Mutating a nanobody against a bacterial immunity protein

The target is immunity protein 50 of a polymorphic toxin system from Saccharothrix saharensis.

Target sequence: MTVLADFEVIVKGFVDIGDGAHEFSVDFDTSGVYSGKPAVIALRVRGLTALSEYDPEILINDQYIGRITATHWSDPKLQAEAANHWYSQHTAFAGHLLNNGKNTFRVRALKLKDPKPGNEYDNFAISSVVCFYHQEK

Starting nanobody, numbered sequentially along the chain: QVKLEESGGGLVQAGRSLRLSCAASEHLDDFSYVGWFRQAPGKERESVAVIYLSPDVLSYADSVKGRFTISRDNAKKTLYLQMNSLKPEDTAVYYCAAKKYGGSKPVSWGQGTQVTVSS

Predicted structure:
């Protein structure tokens, strides 16, 4: 048995999430999945400014795997500046959550505590979303 | 601010089809996303189908997958929603929306078109 590493590009460009479209979902395919090893979602994120309790959720096949974590600074000026940069992150998850065939990648923004029209969710973007996984040959 | 005008709503029997159109005052290529949203009485507005334009990726609500198809005609600056196999739970006001790139840019909304699906 040979186990190989492979990847699927889920999002090539970038996706704005927040007010309006506060949930993003898209299907992607995997084949030959070796479930005995973890998989990883890697992505880039920009624009998160709310408290960490509002960090968006990441789901694979309707299973929660973690959050998109903003860089949080104690100085409000640094926090505002940091929100204009792209940050890379990755979230490991159990390989058995991947199907052989269709999977759904989902990001869900959380509603702010005191929502107002035009400011109901933290507004951010993700890009370069890639699923790394193991294949069995 | 882009102007968005929906058309094509109406009363339709369950199991039948409708096609919604949304005319935009600007080229659709200039947006981060364009899409259809709906709001049923007493419920919050929800996304139905969205085109993310870099790259061209389609995202559908689970409740409409396989029945609804979003599409666009860039030359006509028009967004479409083909709604097949309509169910009474699809009854809502349907809104066209567009968002420019950038987290601080507001979402632009159309006025909405009523879709009513009778059993």
């Amino acid at each position: 048995m040979t186990v190989l590493a492979d990847f699927e590009v889920i999002v090539k460009g970038f996706v704005d999430i927040g007010d309006g479209a506060h949930e993003f979902s898209v299907d992607f395919d995997t084949s030959g999945v070796y479930s005995g090893k973890p998989a990883v979602i890697a992505l880039r994120v920009r624009g998160l400014t709310a408290l960490s309790e509002y960090d968006p959720e990441i789901l694979i096949n309707d299973q929660y795997i973690g959050r998109i974590t903003a860089t949080h600074w104690s100085d409000p000026k640094l926090q505002a500046e940091a929100a204009n940069h792209w940050y890379s992150q990755h979230t490991a998850f159990a390989g058995h959550l991947l199907n052989n065939g269709k999977n759904t990648f989902r990001v869900r923004a959380l509603k702010l505590k005191d929502p107002k029209p035009g400011n109901e969710y933290d507004n951010f973007a993700i890009s370069s979303v890639v699923c790394f996984y193991h294949q069995e040959k | 601010q882009v102007k968005l005008e929906e058309s094509g709503g109406g009363l339709v029997q369950a199991g039948r089809s409708l096609r919604l159109s949304c005319a935009a005052s600007e080229h659709l290529d200039d947006f981060s996303y364009v899409g259809w949203f709906r709001q049923a009485p007493g419920k919050e507005r929800e996304s139905v189908a969205v085109i993310y334009l870099s790259p061209d990726v389609l995202s559908y609500a689970d409740s409409v997958k396989g029945r609804f198809t979003i599409s666009r005609d860039n030359a006509k600056k028009t967004l479409y929603l083909q709604m097949n196999s309509l169910k009474p739970e699809d009854t809502a006001v349907y809104y066209c929306a567009a968002k420019k790139y950038g987290g601080s840019k507001p979402v632009s909304w159309g006025q909405g078109t009523q879709v009513t699906v009778s059993s």

Every structure and effect described here comes from computational prediction, not measurement.

Trial 1. The nanobody's mutations are valine 57 to leucine in CDR2 and glycine 102 to lysine in CDR3. Val57 rests on target Phe24 and Val26, while Gly102 grazes target Asp16. The variant ranks level with the parent sequence, which is kept. Leu57 shifts to target Val11, perhaps trading one hydrophobic contact for another, and Lys102 finds no lasting partner.

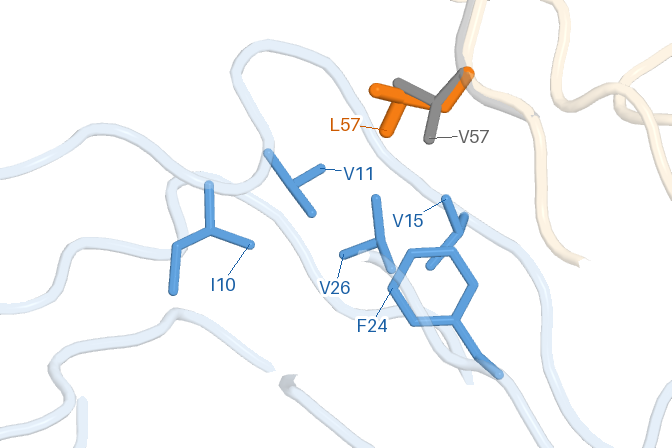
Valine 57 to leucine near target Val11, Phe24 and Val26, with the old side chain gray, the new one orange and target residues blue. Here and below, any dashes link polar atoms that lie close in one sampled model; the discussion ignores those that don't recur across predictions.

Trial 2. Serine 32 to phenylalanine and tyrosine 33 to threonine alter CDR1, alongside serine 54 to aspartate in CDR2. Ser32 hydrogen-bonds to target Asp16, and Ser54 pairs backbones with target Phe14. Tyr33 covers target Asp16 and Ala21 and hydrogen-bonds to the backbone of target Asp19 and Ala21. A large predicted loss follows, with no reliable placement of the nanobody. Threonine is probably too short to replace the ring, though any of the mutations could contribute.

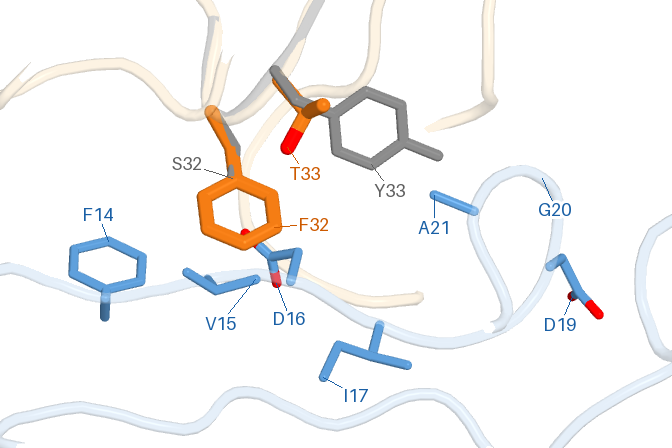
Mutations at 32 and 33, overlaid on the parent pose near target Asp16, Asp19 and Ala21.

Trial 3. Tyrosine 33 to asparagine is paired with tyrosine 52 to phenylalanine, at a CDR2 position lying against target Val15 and Phe24. This ranks far worse, and the docking becomes uncertain. Losing the ring at 33, the hydroxyl at 52, or both may be responsible.

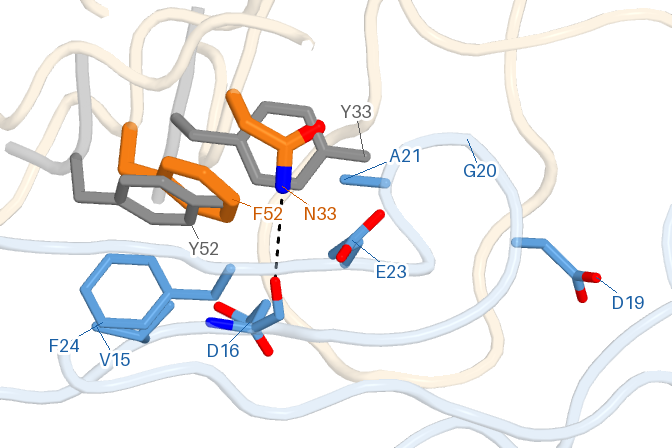
Mutations at 33 and 52 near target Val15, Ala21 and Phe24.

Trial 4. CDR2 takes leucine 58 to glutamine and serine 59 to threonine. Leu58 skims target Ser25 and Val26; Ser59 contacts target Phe24 and hydrogen-bonds to the backbone of target Ser25. The ranking hardly moves, so the parent sequence stays. Gln58 has no consistent contact and Thr59 only brushes target Ser25. Some packing disappears elsewhere, possibly offset by a new hydrogen bond from the Gly102 backbone to target Asp16.

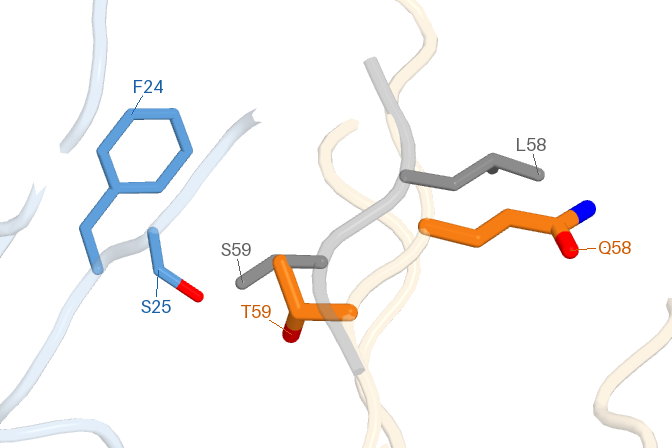
Mutations at 58 and 59 beside target Phe24 and Ser25.

Trial 5. This trial combines tyrosine 52 to glycine, serine 54 to aspartate and valine 107 to glutamate. Tyr52 and Ser54 meet target Phe14, Val15 and Phe24 between them, and Val107 lightly touches target Asp19 and Gly20. The modelled interface deteriorates sharply, leaving no dependable pose. Glycine plausibly leaves a cavity, and the added acids may be repelled by the target's aspartates.

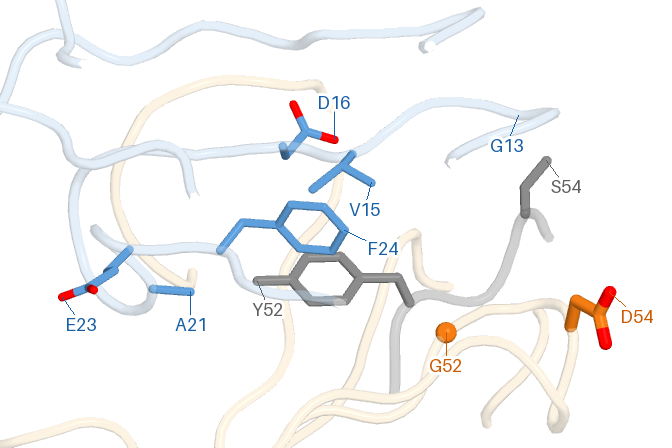
Mutations at 52 and 54, overlaid on the parent pose near target Gly13, Val15 and Phe24.

Trial 6. Leucine 58 to tyrosine comes with lysine 100 to leucine. The old residues sit at the margins, by target Ser25 and Val26 and by target Asp16, respectively. The variant ranks far worse and cannot be placed with confidence. Such faint contacts do not explain the drop.

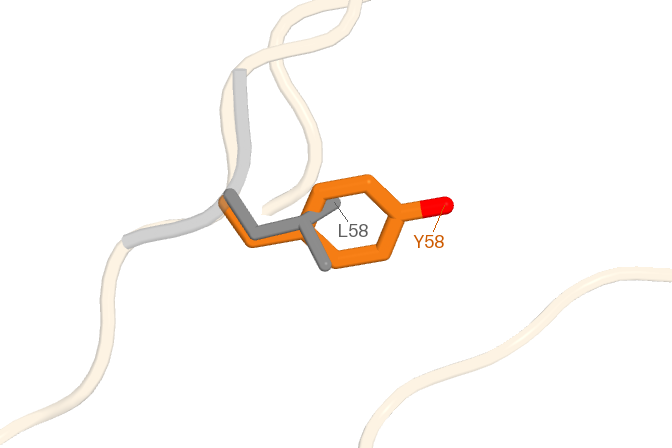
Leucine 58 to tyrosine, with no target residue near enough to draw.

Trial 7. Serine 54 to aspartate returns with glycine 103 to valine, in CDR3, where Gly103 grazes target Asp16 and Asn123. There is no appreciable predicted change, and neither mutation is kept. Asp54 preserves the backbone pairing with target Phe14, and Val103 reaches target Gly47, Asn123 and Phe124. Tyr33 and Ser59 lose some packing, which may cancel any benefit.

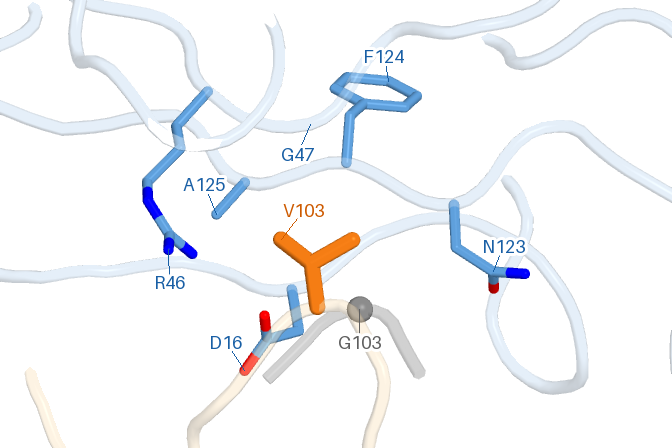
Glycine 103 to valine near target Gly47, Asn123 and Phe124.

Trial 8. The mutations are serine 54 to glutamate, lysine 100 to arginine and tyrosine 101 to phenylalanine. Ser54 and Tyr101 both meet target Phe14, while Lys100 is at the edge of target Asp16. The predicted loss is large, and no trustworthy pose emerges. Disturbed contacts around target Phe14 are one possible cause.

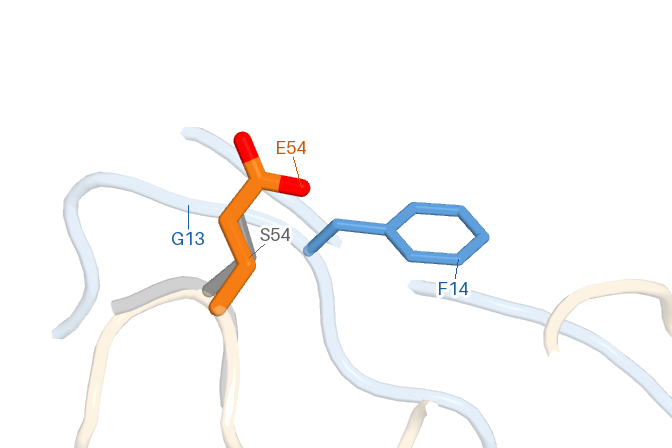
Serine 54 to glutamate beside target Gly13 and Phe14.

Trial 9. Tyrosine 101 to phenylalanine, against target Phe14, is now joined by glycine 102 to proline, near target Asp16. The variant ranks far worse, with an unresolved docking position. Proline restricts the backbone and may distort CDR3, but Phe101, shared with trial 8, is also suspect.

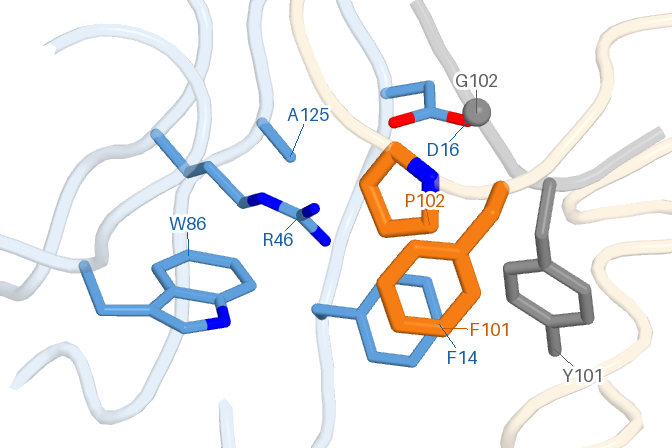
Mutations at 101 and 102 near target Phe14, Asp16 and Trp86.

Trial 10. Serine 32 to histidine, tyrosine 33 to lysine and serine 59 to arginine replace residues that hydrogen-bond to target Asp16, Asp19, Ala21 and Ser25. The modelled interface deteriorates badly and has no settled pose. Positive charge near the target's aspartates apparently cannot make up for the altered shapes and hydrogen bonding.

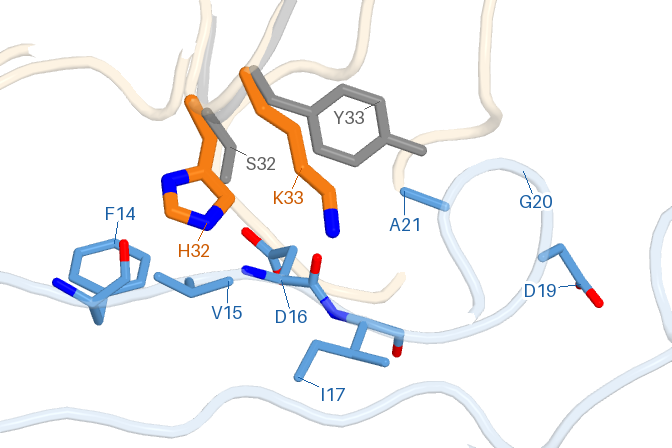
Mutations at 32 and 33, overlaid on the parent pose near target Asp16, Asp19 and Ala21.

Trial 11. Proline 55 to alanine, in CDR2 against target Gly13, accompanies glycine 103 to valine, by target Asp16 and Asn123. The result is a large predicted gain, and this becomes the parent sequence. Ala55 stays on target Gly13, while Val103 contacts target Gly47, Asn123, Phe124 and Ala125. Ser54 now packs against target Phe14 and hydrogen-bonds to its backbone. Removing proline may let CDR2 settle as valine adds buried surface. Since Val103 brought no net gain with Asp54 in trial 7, its context seems to matter.

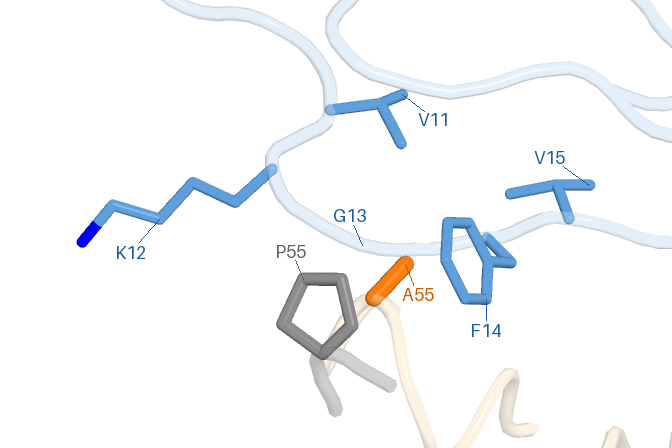
Proline 55 to alanine near target Val11, Gly13 and Phe14.

Trial 12. Serine 32 to glutamate and serine 54 to leucine change the hydrogen-bond partners of target Asp16 and Phe14. The variant ranks worse. Glu32 contacts target Val15 and bonds to the backbone of target Asp16, but puts its negative charge close to that aspartate. Leu54 only skims target Gly13 and Phe14. Repulsion and the lost Ser54 hydrogen bond probably both count.

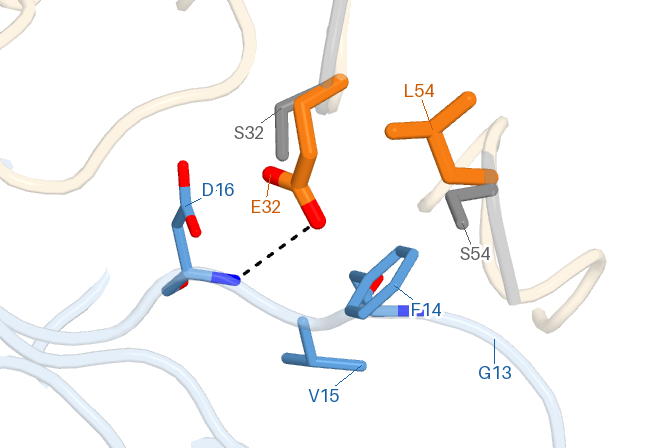
Mutations at 32 and 54 near target Phe14, Val15 and Asp16.

Trial 13. Tyrosine 33 to phenylalanine, tyrosine 52 to aspartate and lysine 99 to aspartate come together. Tyr33 lies on target Asp16 and Ala21, Tyr52 on target Val15 and Phe24, and Lys99 in CDR3 forms a salt bridge with target Asp16. A large predicted loss leaves the docking uncertain. Likely costs are the charge reversal at 99 and an acid on a hydrophobic patch at 52.

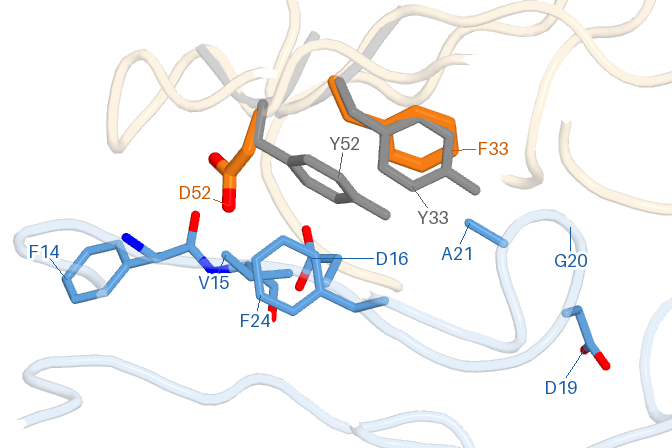
Mutations at 33 and 52, overlaid on the parent pose near target Val15, Asp16 and Phe24.

Trial 14. The mutations are tyrosine 33 to tryptophan, valine 57 to isoleucine and tyrosine 101 to leucine. Tyr33 covers target Asp16 and Ala21, Val57 target Phe24 and Val26, and Tyr101 target Phe14. The modelled interface improves, and all three enter the parent sequence. Trp33 lies over target Gly20 and Ala21, Ile57 adds target Val11 to valine's contacts, and Leu101 stays on target Phe14. Better hydrophobic fit may outweigh the loss of Tyr33's hydrogen bond and Lys99's salt bridge, though no mutation can be credited alone.

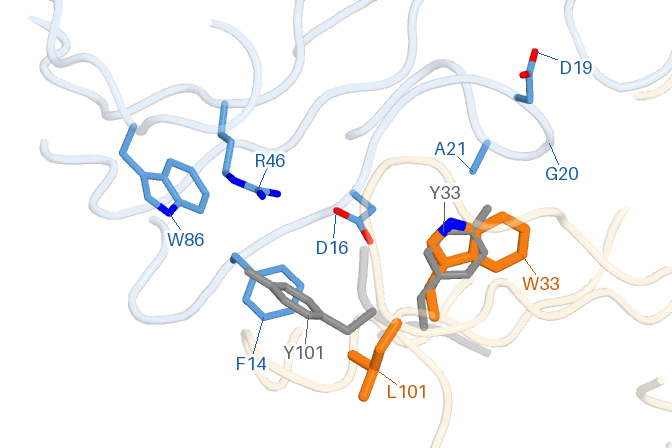
Mutations at 33 and 101 near target Phe14, Gly20 and Ala21.

Trial 15. Alanine 55 to valine, serine 59 to arginine and glycine 102 to isoleucine are combined. Ala55 touches target Gly13, Ser59 hydrogen-bonds to target Ser25, and Gly102 borders target Asp16. This ranks far worse and yields no credible pose. Each replacement is larger, so crowding is plausible; Arg59 also appeared in trial 10's loss.

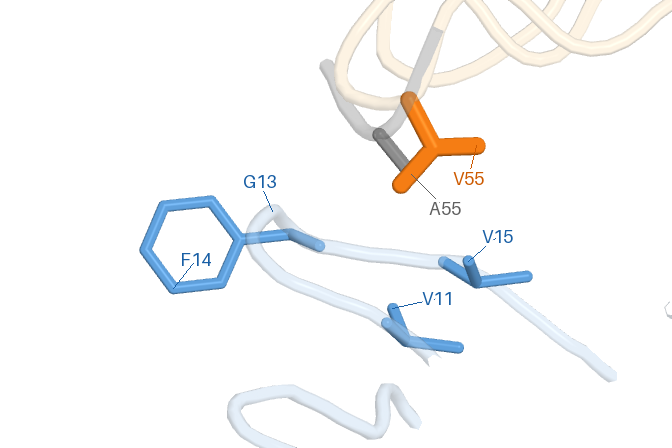
Alanine 55 to valine near target Val11, Gly13 and Phe14.

Trial 16. Serine 32 to tryptophan acts at the hydrogen bond to target Asp16, and tyrosine 52 to aspartate at the contact with target Val15 and Phe24. The predicted loss is large, and the nanobody's placement is unreliable. Tryptophan may be too bulky here, and aspartate poorly suited to nonpolar neighbors.

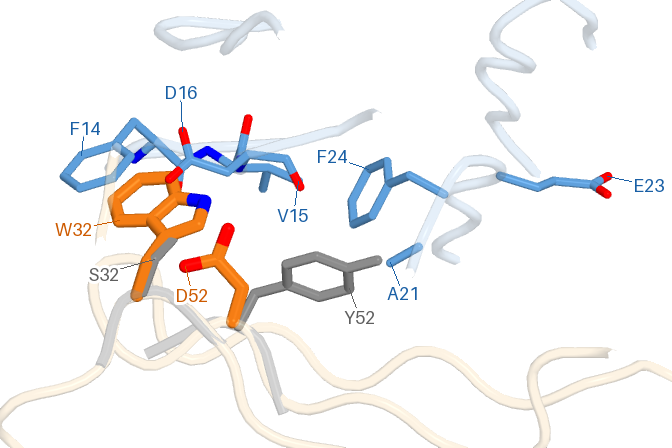
Mutations at 32 and 52, overlaid on the parent pose near target Val15, Asp16 and Phe24.

Trial 17. Tyrosine 52 to phenylalanine, over target Val15 and Phe24, is tried with glycine 102 to leucine, near target Asp16. The modelled interface deteriorates steeply. Phe52 keeps the packing and adds target Ala21, while Leu102 remains peripheral. Ser59 loses a hydrogen bond to target Ser25, and framework Phe37 leaves target Ala21. These modest shifts do not readily account for so large a drop.

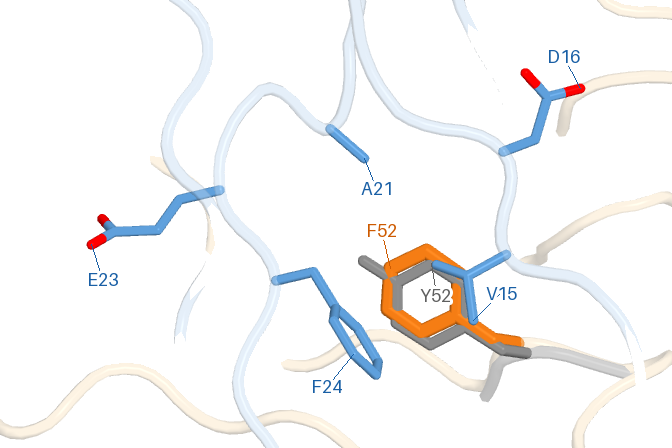
Tyrosine 52 to phenylalanine near target Val15, Ala21 and Phe24.

Trial 18. Serine 32 to methionine is paired with valine 103 to isoleucine. Ser32 hydrogen-bonds to target Asp16, and Val103 rests on target Asn123 and Phe124. The variant ranks worse. Met32 contacts target Phe14 and Asp16, Ile103 extends to target Arg46 and Ala125, and Lys99 regains its salt bridge. Losing the serine's hydrogen bond may cost more than these additions return.

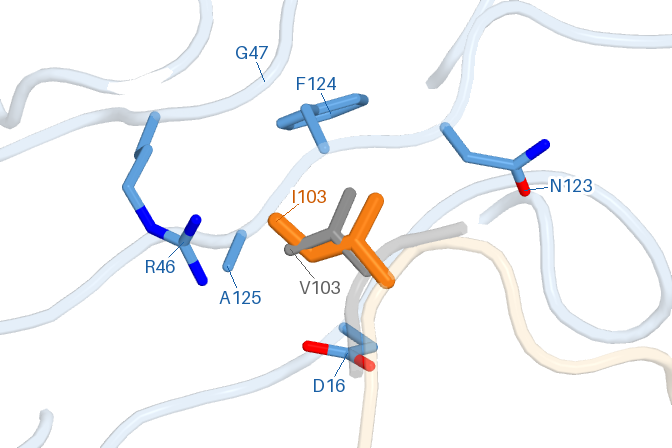
Valine 103 to isoleucine near target Arg46, Asn123, Phe124 and Ala125.

The best design comes from trial 14 and carries Trp33, Ala55, Ile57, Leu101 and Val103. It ranks far better than the start, with a confidently predicted interface.

Final sequence: QVKLEESGGGLVQAGRSLRLSCAASEHLDDFSWVGWFRQAPGKERESVAVIYLSADILSYADSVKGRFTISRDNAKKTLYLQMNSLKPEDTAVYYCAAKKLGVSKPVSWGQGTQVTVSS

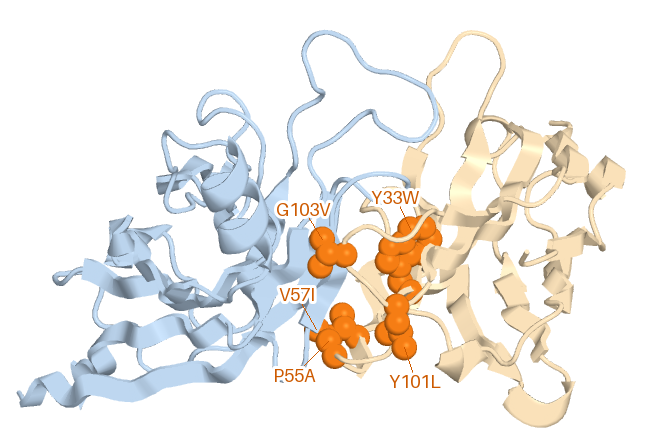
The final complex, with the target pale blue, the nanobody pale orange and the mutated side chains as orange spheres.

The predictions favor hydrophobic coverage of the target's strands: nanobody Tyr52 on target Val15 and Phe24, Ile57 on target Val11, Phe24 and Val26, Leu101 on target Phe14, and Val103 on target Asn123 and Phe124. The target's Gly20 and Ala21 loop suits a large aromatic at 33, supported by framework Phe37 and Trp109, while alanine at 55 fits against target Gly13.

Small polar residues are favored alongside this packing, with nanobody Ser32, Ser54 and Ser59 hydrogen-bonding to target Asp16, Phe14 and Ser25. Framework Asp62 and Lys65 add salt bridges to target Arg106 and Asp27.

The predictions argue against replacing nanobody Ser32 or Tyr52, shrinking residue 33, and placing acids near target Asp16. Arginine at 59, phenylalanine at 101, and proline, leucine or isoleucine at 102 also appear only in losses. Because every trial changes several residues, these preferences remain inferences from combinations.